Target, the DUF551 domain-containing protein from Acetobacter: MISEEQLEAAARSYYDYCDGSWETLNPMAQSLYRTRMRLALNTFVATLWRDIASAPKDGTAVLLFNHIDGRGDYTWLDRWDPEYGRWIAAPKARATHWMPIPPPPGSS

Starting binder: MKITVYIRTDPNGNFWYIFELDNGGWFMMLNEDTPLTEEEIKEQVKFVAELMDLDIEELEIEIEQ

Here is the predicted structure of the unmutated complex.
């Protein structure tokens, strides 16, 4: 879930990128920018998990997800073994979705 | 082979059970909105071990807080 601190940082970054100064906006204007940013970020988050069919099969590490009724939500790190055609860490698991590993902090 | 279970809570009050394999460096996370009993945790460890294709007969389970 997107925290209020993350939302504020994103809205400020966007406005400053547009040659604005966040500090010159009145509180109502800041609130409108946060609302717009929340809507955009919620869509991004809603599409973060991708269908397993599109998962990399080249050994790239990814996060995998599966929900099992009566057991819970399982998330784990794995990579595809192209030699054996299976997931290495949990070869018996049935993942339904995947997402890329986020880049490390401060990467540029 | 040993699986260690770490129990963590998040700020929303959800429970996270982190299953870590000592020799392989692999892990799996289970999220629940209510706490599991010790017996339920052990059942989850056996299930996770099967997903990792580990021999349950030789499985050692350790629960850490």
């Amino acid at each position: 879930m997107i925290s209020e601190e993350q939302l504020e940082a994103a809205a400020r970054s966007y406005y400053d990128y547009c040659d604005g100064s966040w500090e010159t906006l009145n509180p109502m204007a800041q609130s409108l920018y946060r609302t717009r940013m929340r809507l955009a970020l919620n869509t991004f988050v809603a599409t973060l998990w991708r269908d397993i069919a599109s998962a990399p099969k080249d050994g790239t590490a990814v996060l995998l997800f599966n929900h099992i009724d009566g057991r819970g939500d399982y998330t784990w790190l794995d990579r595809w073994d192209p030699e054996y055609g299976r997931w290495i860490a949990a070869p018996k698991a049935r993942a339904t979705h995947w997402m890329p590993i986020p880049p490390p902090p401060g990467s540029s | 082979m040993k699986i260690t279970v770490y129990i963590r809570t998040d700020p929303n009050g959800n429970f996270w059970y982190i299953f870590e394999l000592d020799n392989g460096g692999w892990f799996m996370m289970l999220n629940e909105d209510t706490p599991l009993t010790e017996e339920e945790i052990k059942e989850q460890v056996k299930f996770v071990a099967e997903l990792m294709d580990l021999d349950i007969e030789e499985l050692e389970i350790e629960i850490e807080q």

All structures and effects on binding described here are computed, and none has been tested by experiment.

## Variant 1: F47M and V48I

With the starting binder as the reference, what do F47M and V48I in its first helix do?

Result: Predicted binding is reduced. Binder Phe47 originally rests against target Ile68, Arg71 and Tyr74, while binder Val48 only grazes that tyrosine. The variant cannot be placed reliably. Losing the aromatic ring may be responsible, but the two mutations are not separated.

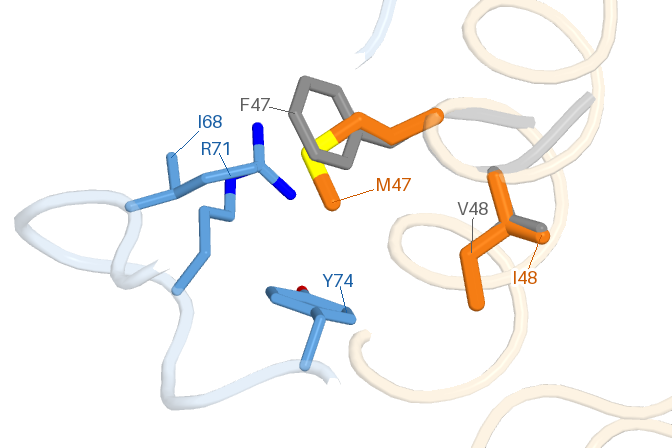
F47M and V48I beside target Ile68, Arg71 and Tyr74, with old side chains gray, new ones orange and target residues blue. In every panel, a dashed line is a polar contact in that particular model; some don't hold up in repeat predictions, and the text doesn't count them.

## Variant 2: E43D

Does it matter if E43D shortens an acidic side chain in the same helix?

Result: Predicted binding is essentially unchanged, and the mutation is not kept. Glutamate and aspartate both form a salt bridge with target Arg71, suggesting that either length can deliver the charge.

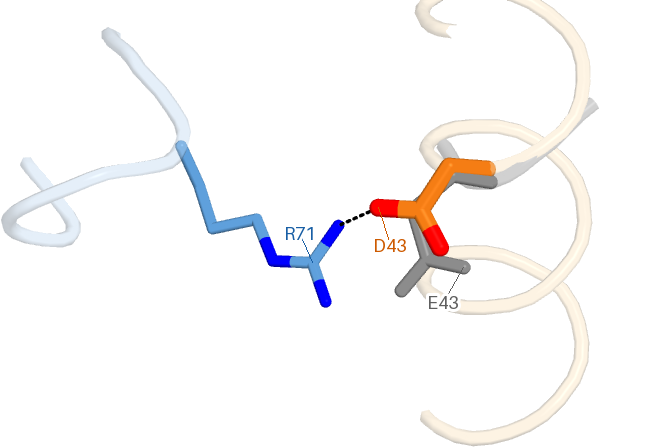
E43D beside target Arg71.

## Variant 3: F47Y and L51Y

How does the binder fare when F47Y and L51Y put two tyrosines on the helix?

Result: It comes out far behind in the prediction. In the reference, binder Leu51 contacts target Ala93 and shares a backbone hydrogen bond with target Lys92. No dependable arrangement emerges for the variant. The added hydroxyl at 47 or the larger ring at 51 may fit poorly.

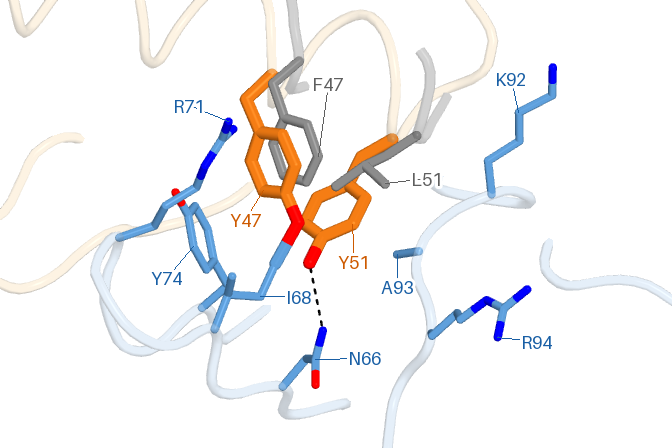
L51Y and F47Y among target Asn66, Ile68, Arg71, Tyr74, Lys92, Ala93 and Arg94.

## Variant 4: L30E and F47Y

What if F47Y is paired with L30E, in the binder's third strand?

Result: The pair is expected to reduce affinity sharply. Binder Leu30 lies against target Gly72 and Tyr74 in the reference, where a carboxylate could be costly to bury. The variant's placement is uncertain, and either mutation could contribute.

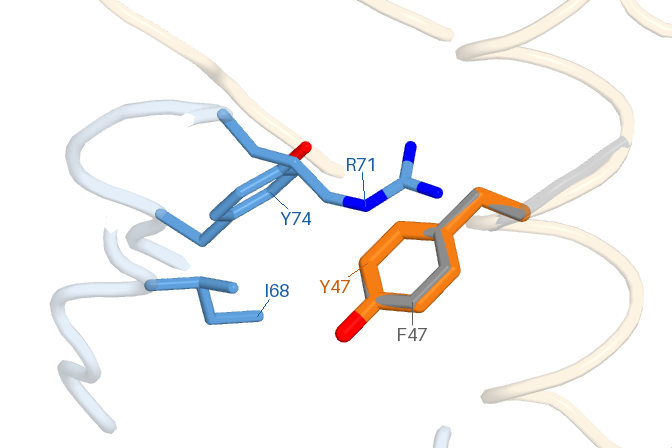
F47Y beside target Ile68, Arg71 and Tyr74.

## Variant 5: F47E

What does F47E, an exchange of ring for acid, do alone?

Result: This is a much poorer predicted binder. Glutamate could in principle pair with target Arg71, but no convincing complex is found. Phenylalanine's broad nonpolar contact with target Ile68, Arg71 and Tyr74 appears to be worth more than a complementary charge.

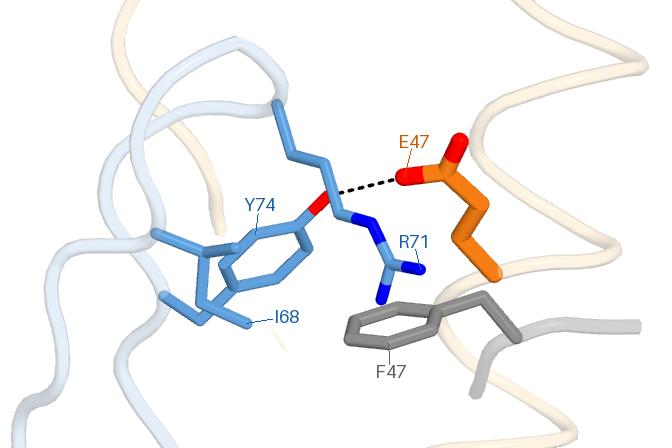
F47E with target Ile68, Arg71 and Tyr74.

## Variant 6: M28A and M52T

What follows when M28A in the strand and M52T in the helix replace two methionines?

Result: Predicted binding is reduced. Binder Met28 packs against target Tyr74 and Trp76, whereas alanine only brushes target Thr75 and Trp76. Binder Thr52 gains contact with target Ala90, and binder Asp53 shifts its salt bridge from target Lys92 to Arg86. Uncovering the aromatic pair is a plausible cost, though not an isolated one.

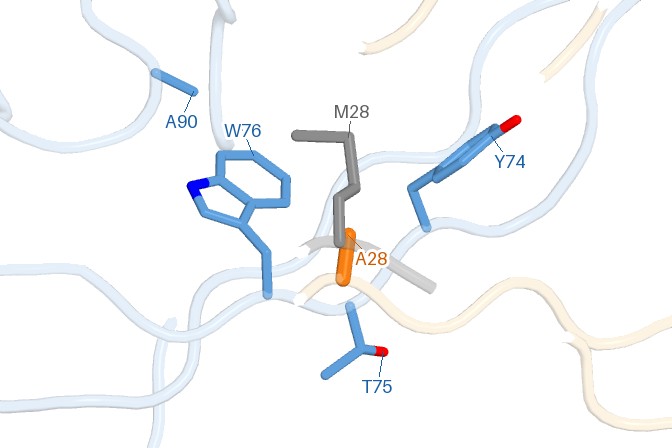
M28A with target Tyr74, Thr75, Trp76 and Ala90.

## Variant 7: L30M and Q44W

How do L30M in the strand and Q44W in the helix affect the binder?

Result: The variant falls far behind in the prediction. In the reference, binder Gln44 hydrogen-bonds to target Tyr74 and to the backbone of target Arg71. Bulky tryptophan probably cannot reproduce these bonds, although the new contacts are uncertain and L30M may share the blame.

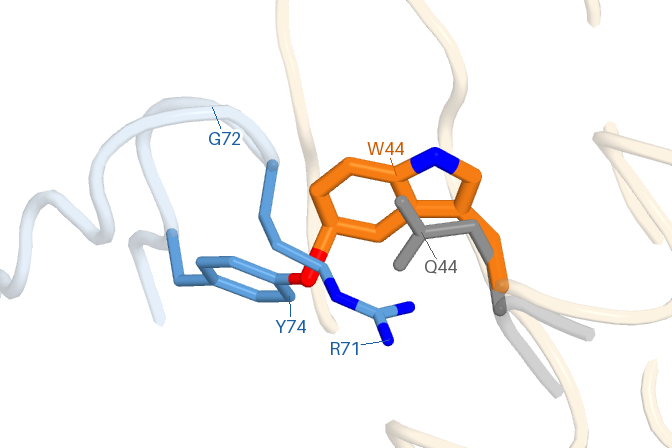
Q44W beside target Arg71, Gly72 and Tyr74.

## Variant 8: N31R

What happens when N31R adds a positive charge to the strand?

Result: The mutation is expected to enhance affinity, and this variant becomes the reference. Binder Asn31 meets target Asp73 through a backbone hydrogen bond. Arginine keeps that bond and adds packing and a salt bridge with the same aspartate. This likely outweighs the lost contact between binder Phe27 and target Leu77.

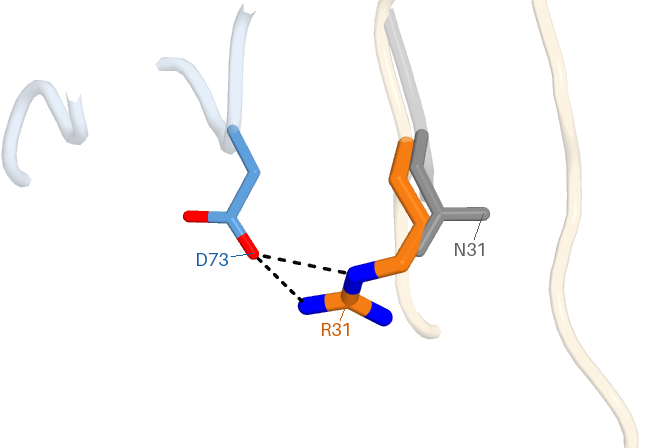
N31R beside target Asp73.

## Variant 9: L51M

With Arg31 in place, what does L51M in the binder's helix do?

Result: Predicted binding stays about the same, so the reference keeps leucine. Methionine preserves the contacts with target Lys92 and Ala93 and also reaches target Tyr74. Meanwhile, binder Met52 loses its packing against target Ala90, so gain and loss may cancel.

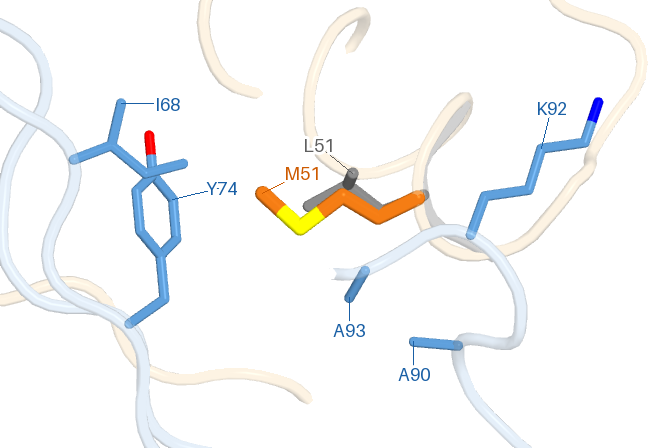
L51M among target Ile68, Tyr74, Ala90, Lys92 and Ala93.

## Variant 10: N12L and F47T

How does N12L in a loop combine with F47T in the helix?

Result: The combination is a poorer predicted binder. Binder position 12 touches target Met1 either way. Threonine at 47 hydrogen-bonds to target Arg71 and still meets target Tyr74, but no longer reaches Ile68. Binder Arg31 also loses its backbone bond and packing with target Asp73. A new salt bridge from binder Glu50 to target Arg71 apparently cannot compensate.

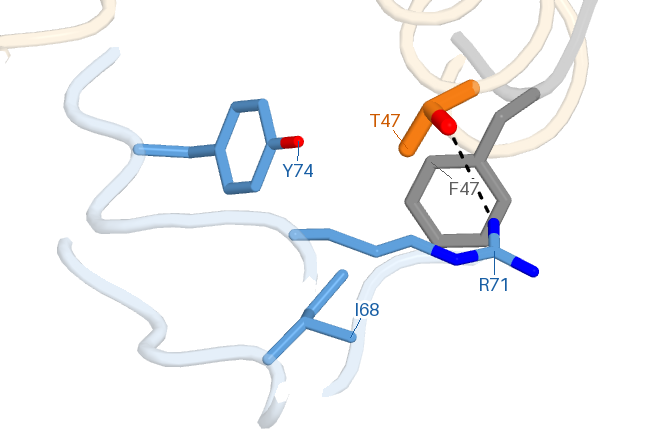
F47T beside target Ile68, Arg71 and Tyr74.

## Variant 11: M29H and F47D

What is the effect of M29H in the strand together with F47D?

Result: Predicted binding is greatly reduced. Binder Met29 originally packs against target Thr75 and shares a backbone hydrogen bond with it. The variant has no reliable placement. Aspartate at 47 probably suffers as glutamate did, while histidine's part is unknown.

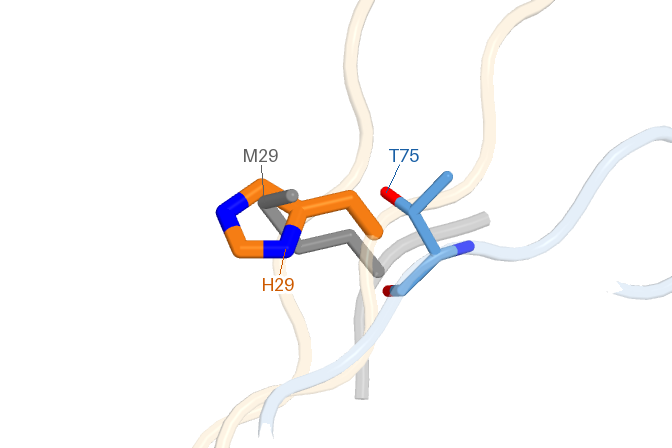
M29H beside target Thr75.

## Variant 12: E32Y and M52L

Where do E32Y in the strand and M52L in the helix leave the binder?

Result: It lands far behind in the prediction. Binder Glu32 only skims target Arg71 and Gly72, whereas tyrosine packs against both and hydrogen-bonds to the arginine's backbone. Leucine at 52 keeps methionine's contact with target Ala90. These contacts do not explain the loss.

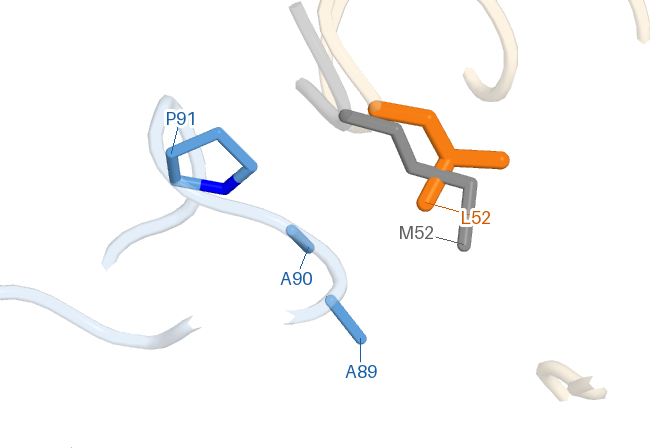
M52L beside target Ala89, Ala90 and Pro91.

## Variant 13: F27R and F47K

What if F27R and F47K turn two phenylalanines into basic residues?

Result: They are expected to reduce affinity greatly. Strand position 27 hardly engages target Trp76 and Leu77 either way. Lysine at 47 gives up the ring's packing and brings a positive charge near target Arg71, a likely source of repulsion. Binder Gln44 also loses its bond to that arginine's backbone.

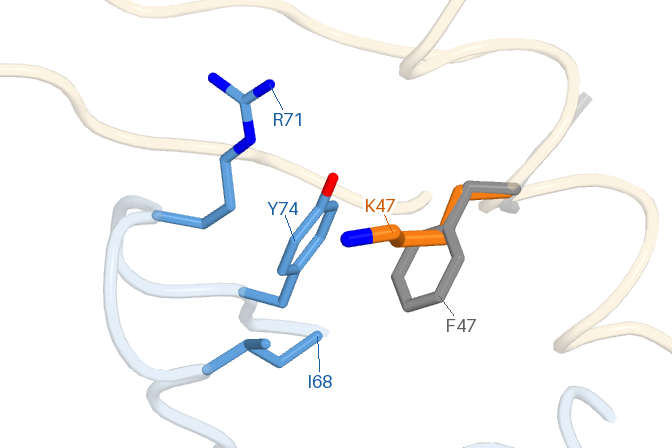
F47K beside target Ile68, Arg71 and Tyr74.

## Variant 14: E32S

Does removing a strand charge through E32S make a difference?

Result: Predicted binding is about level, and the reference stands. Like glutamate, serine makes only glancing contact with target Arg71, so the charge seems dispensable. Binder Gln44 loses its bond to that arginine's backbone without an evident net penalty.

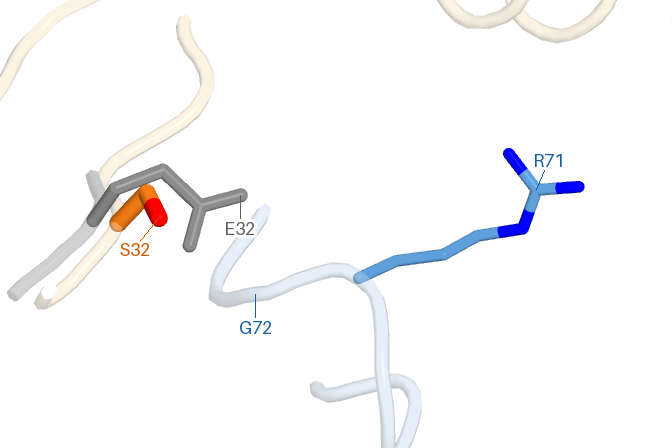
E32S beside target Arg71 and Gly72.

## Variant 15: L30E and F47K

What comes of introducing opposite charges with L30E and F47K?

Result: The variant is a far poorer predicted binder. In the reference, binder Leu30 and Phe47 both press on target Tyr74. The new binding geometry is unresolved, but two charged groups would probably cover this ring badly.

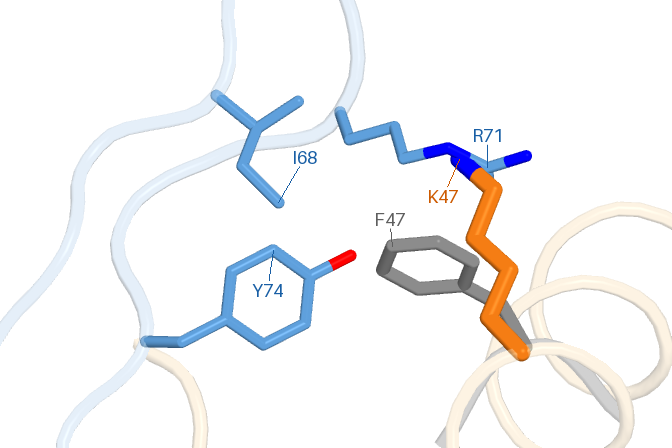
F47K with target Ile68, Arg71 and Tyr74, with the variant superimposed on the reference's pose.

## Variant 16: E32D and L51Y

How does a binder carrying E32D and L51Y compare with the reference?

Result: Predicted binding is strongly reduced. Binder Asp32 remains peripheral. Tyrosine at 51 keeps leucine's contacts, adds packing against target Ile68 and hydrogen-bonds to target Asn66. However, binder Gln44 loses its bond to target Arg71, and binder Met52 its contact with target Ala90. The larger ring may unsettle its neighbors, though its effect is not isolated.

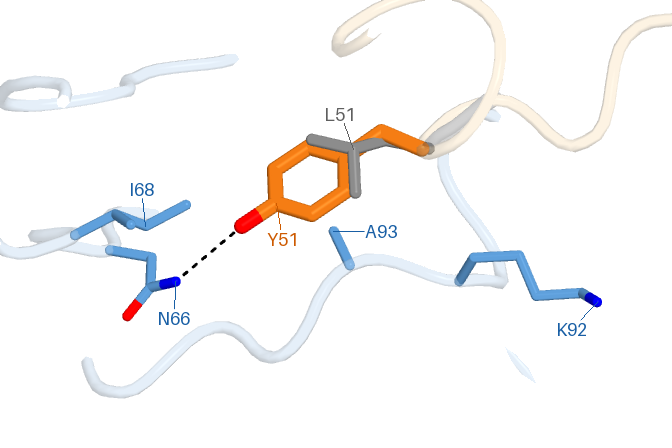
L51Y among target Asn66, Ile68, Lys92 and Ala93.

## Variant 17: M29S and L51M

What happens when M29S in the strand accompanies L51M?

Result: The pair comes out ahead in the prediction and joins N31R in the reference. Serine keeps the backbone bond to target Thr75 but gives up methionine's packing there, while binder Met51 again reaches target Tyr74. Since L51M alone is neutral, M29S appears to matter, by itself or in combination. The contacts do not show why.

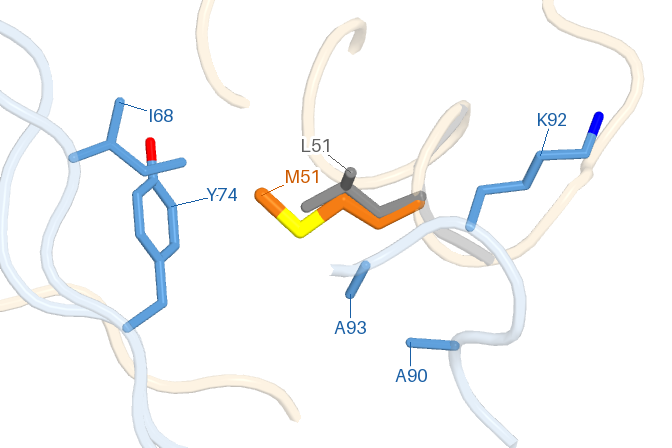
L51M with target Ile68, Tyr74, Ala90, Lys92 and Ala93.

## Variant 18: E32V and E43D

What do E32V in the strand and E43D in the helix do to this reference?

Result: Predicted binding is improved, and both mutations are carried forward. Binder Val32 merely brushes target Arg71 and Gly72, and binder Asp43 retains the salt bridge to that arginine, so the contacts offer no explanation. E43D is neutral in the starting binder, but neither mutation is tested alone here.

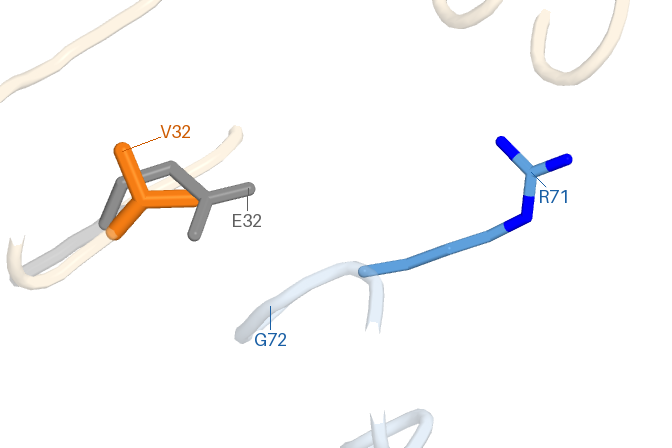
E32V beside target Arg71 and Gly72.

## Variant 19: R31F and F47H

How does the binder respond to R31F in the strand and F47H in the helix?

Result: The pair is expected to reduce affinity and is not kept. Binder Phe31 retains the backbone bond to target Asp73 but loses arginine's salt bridge and packing. Histidine at 47 still contacts target Ile68, Arg71 and Tyr74. The missing charge pair, the more polar ring, or both may account for the decline.

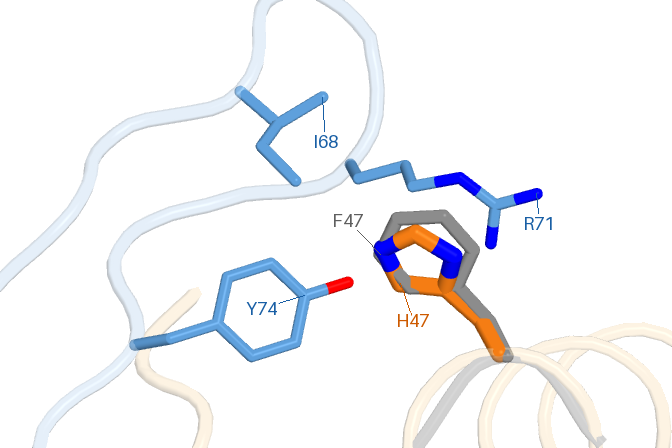
F47H beside target Ile68, Arg71 and Tyr74.

## What the target wants from a binder

The best design is variant 18, a far better predicted binder than the start, with a confidently modeled interface. It carries M29S, N31R, E32V, E43D and L51M.

Final binder: MKITVYIRTDPNGNFWYIFELDNGGWFMSLRVDTPLTEEEIKDQVKFVAEMMDLDIEELEIEIEQ

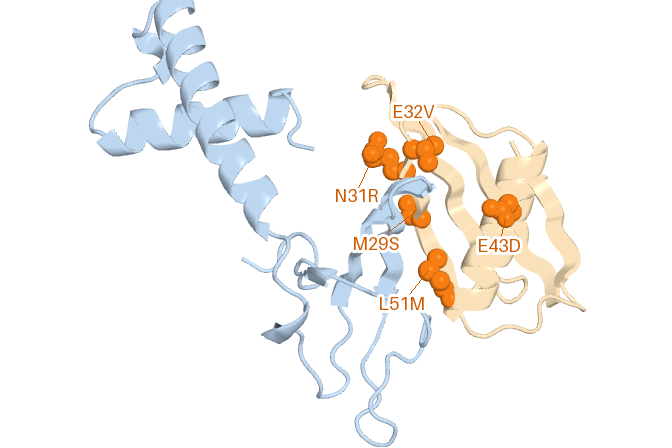
The final complex, with the target pale blue, the binder pale orange and side chains that differ from the start as orange spheres.

The predictions favor a binder strand whose backbone at positions 29 and 31 pairs with target Thr75 and Asp73. Arginine at 31 adds a salt bridge, while a small serine suffices at 29.

They also favor nonpolar cover around target Tyr74, supplied by binder Met28, Leu30, Phe47 and Met51. Nearby, binder Trp26 and Met52 cover target Ile88 to Ala90. Polar contacts complete the modeled interface: an acid at binder position 43 pairs with target Arg71, binder Gln44 hydrogen-bonds to target Arg71 and Tyr74, and binder Asp53 pairs with target Lys92.

The predictions argue most consistently against replacing binder Phe47, especially with a charged residue. Alanine at 28, glutamate at 30, tryptophan at 44 and tyrosine at 32 or 51 also look unfavorable, although each appears only alongside another mutation. Extra contacts from a larger side chain do not by themselves ensure better predicted binding.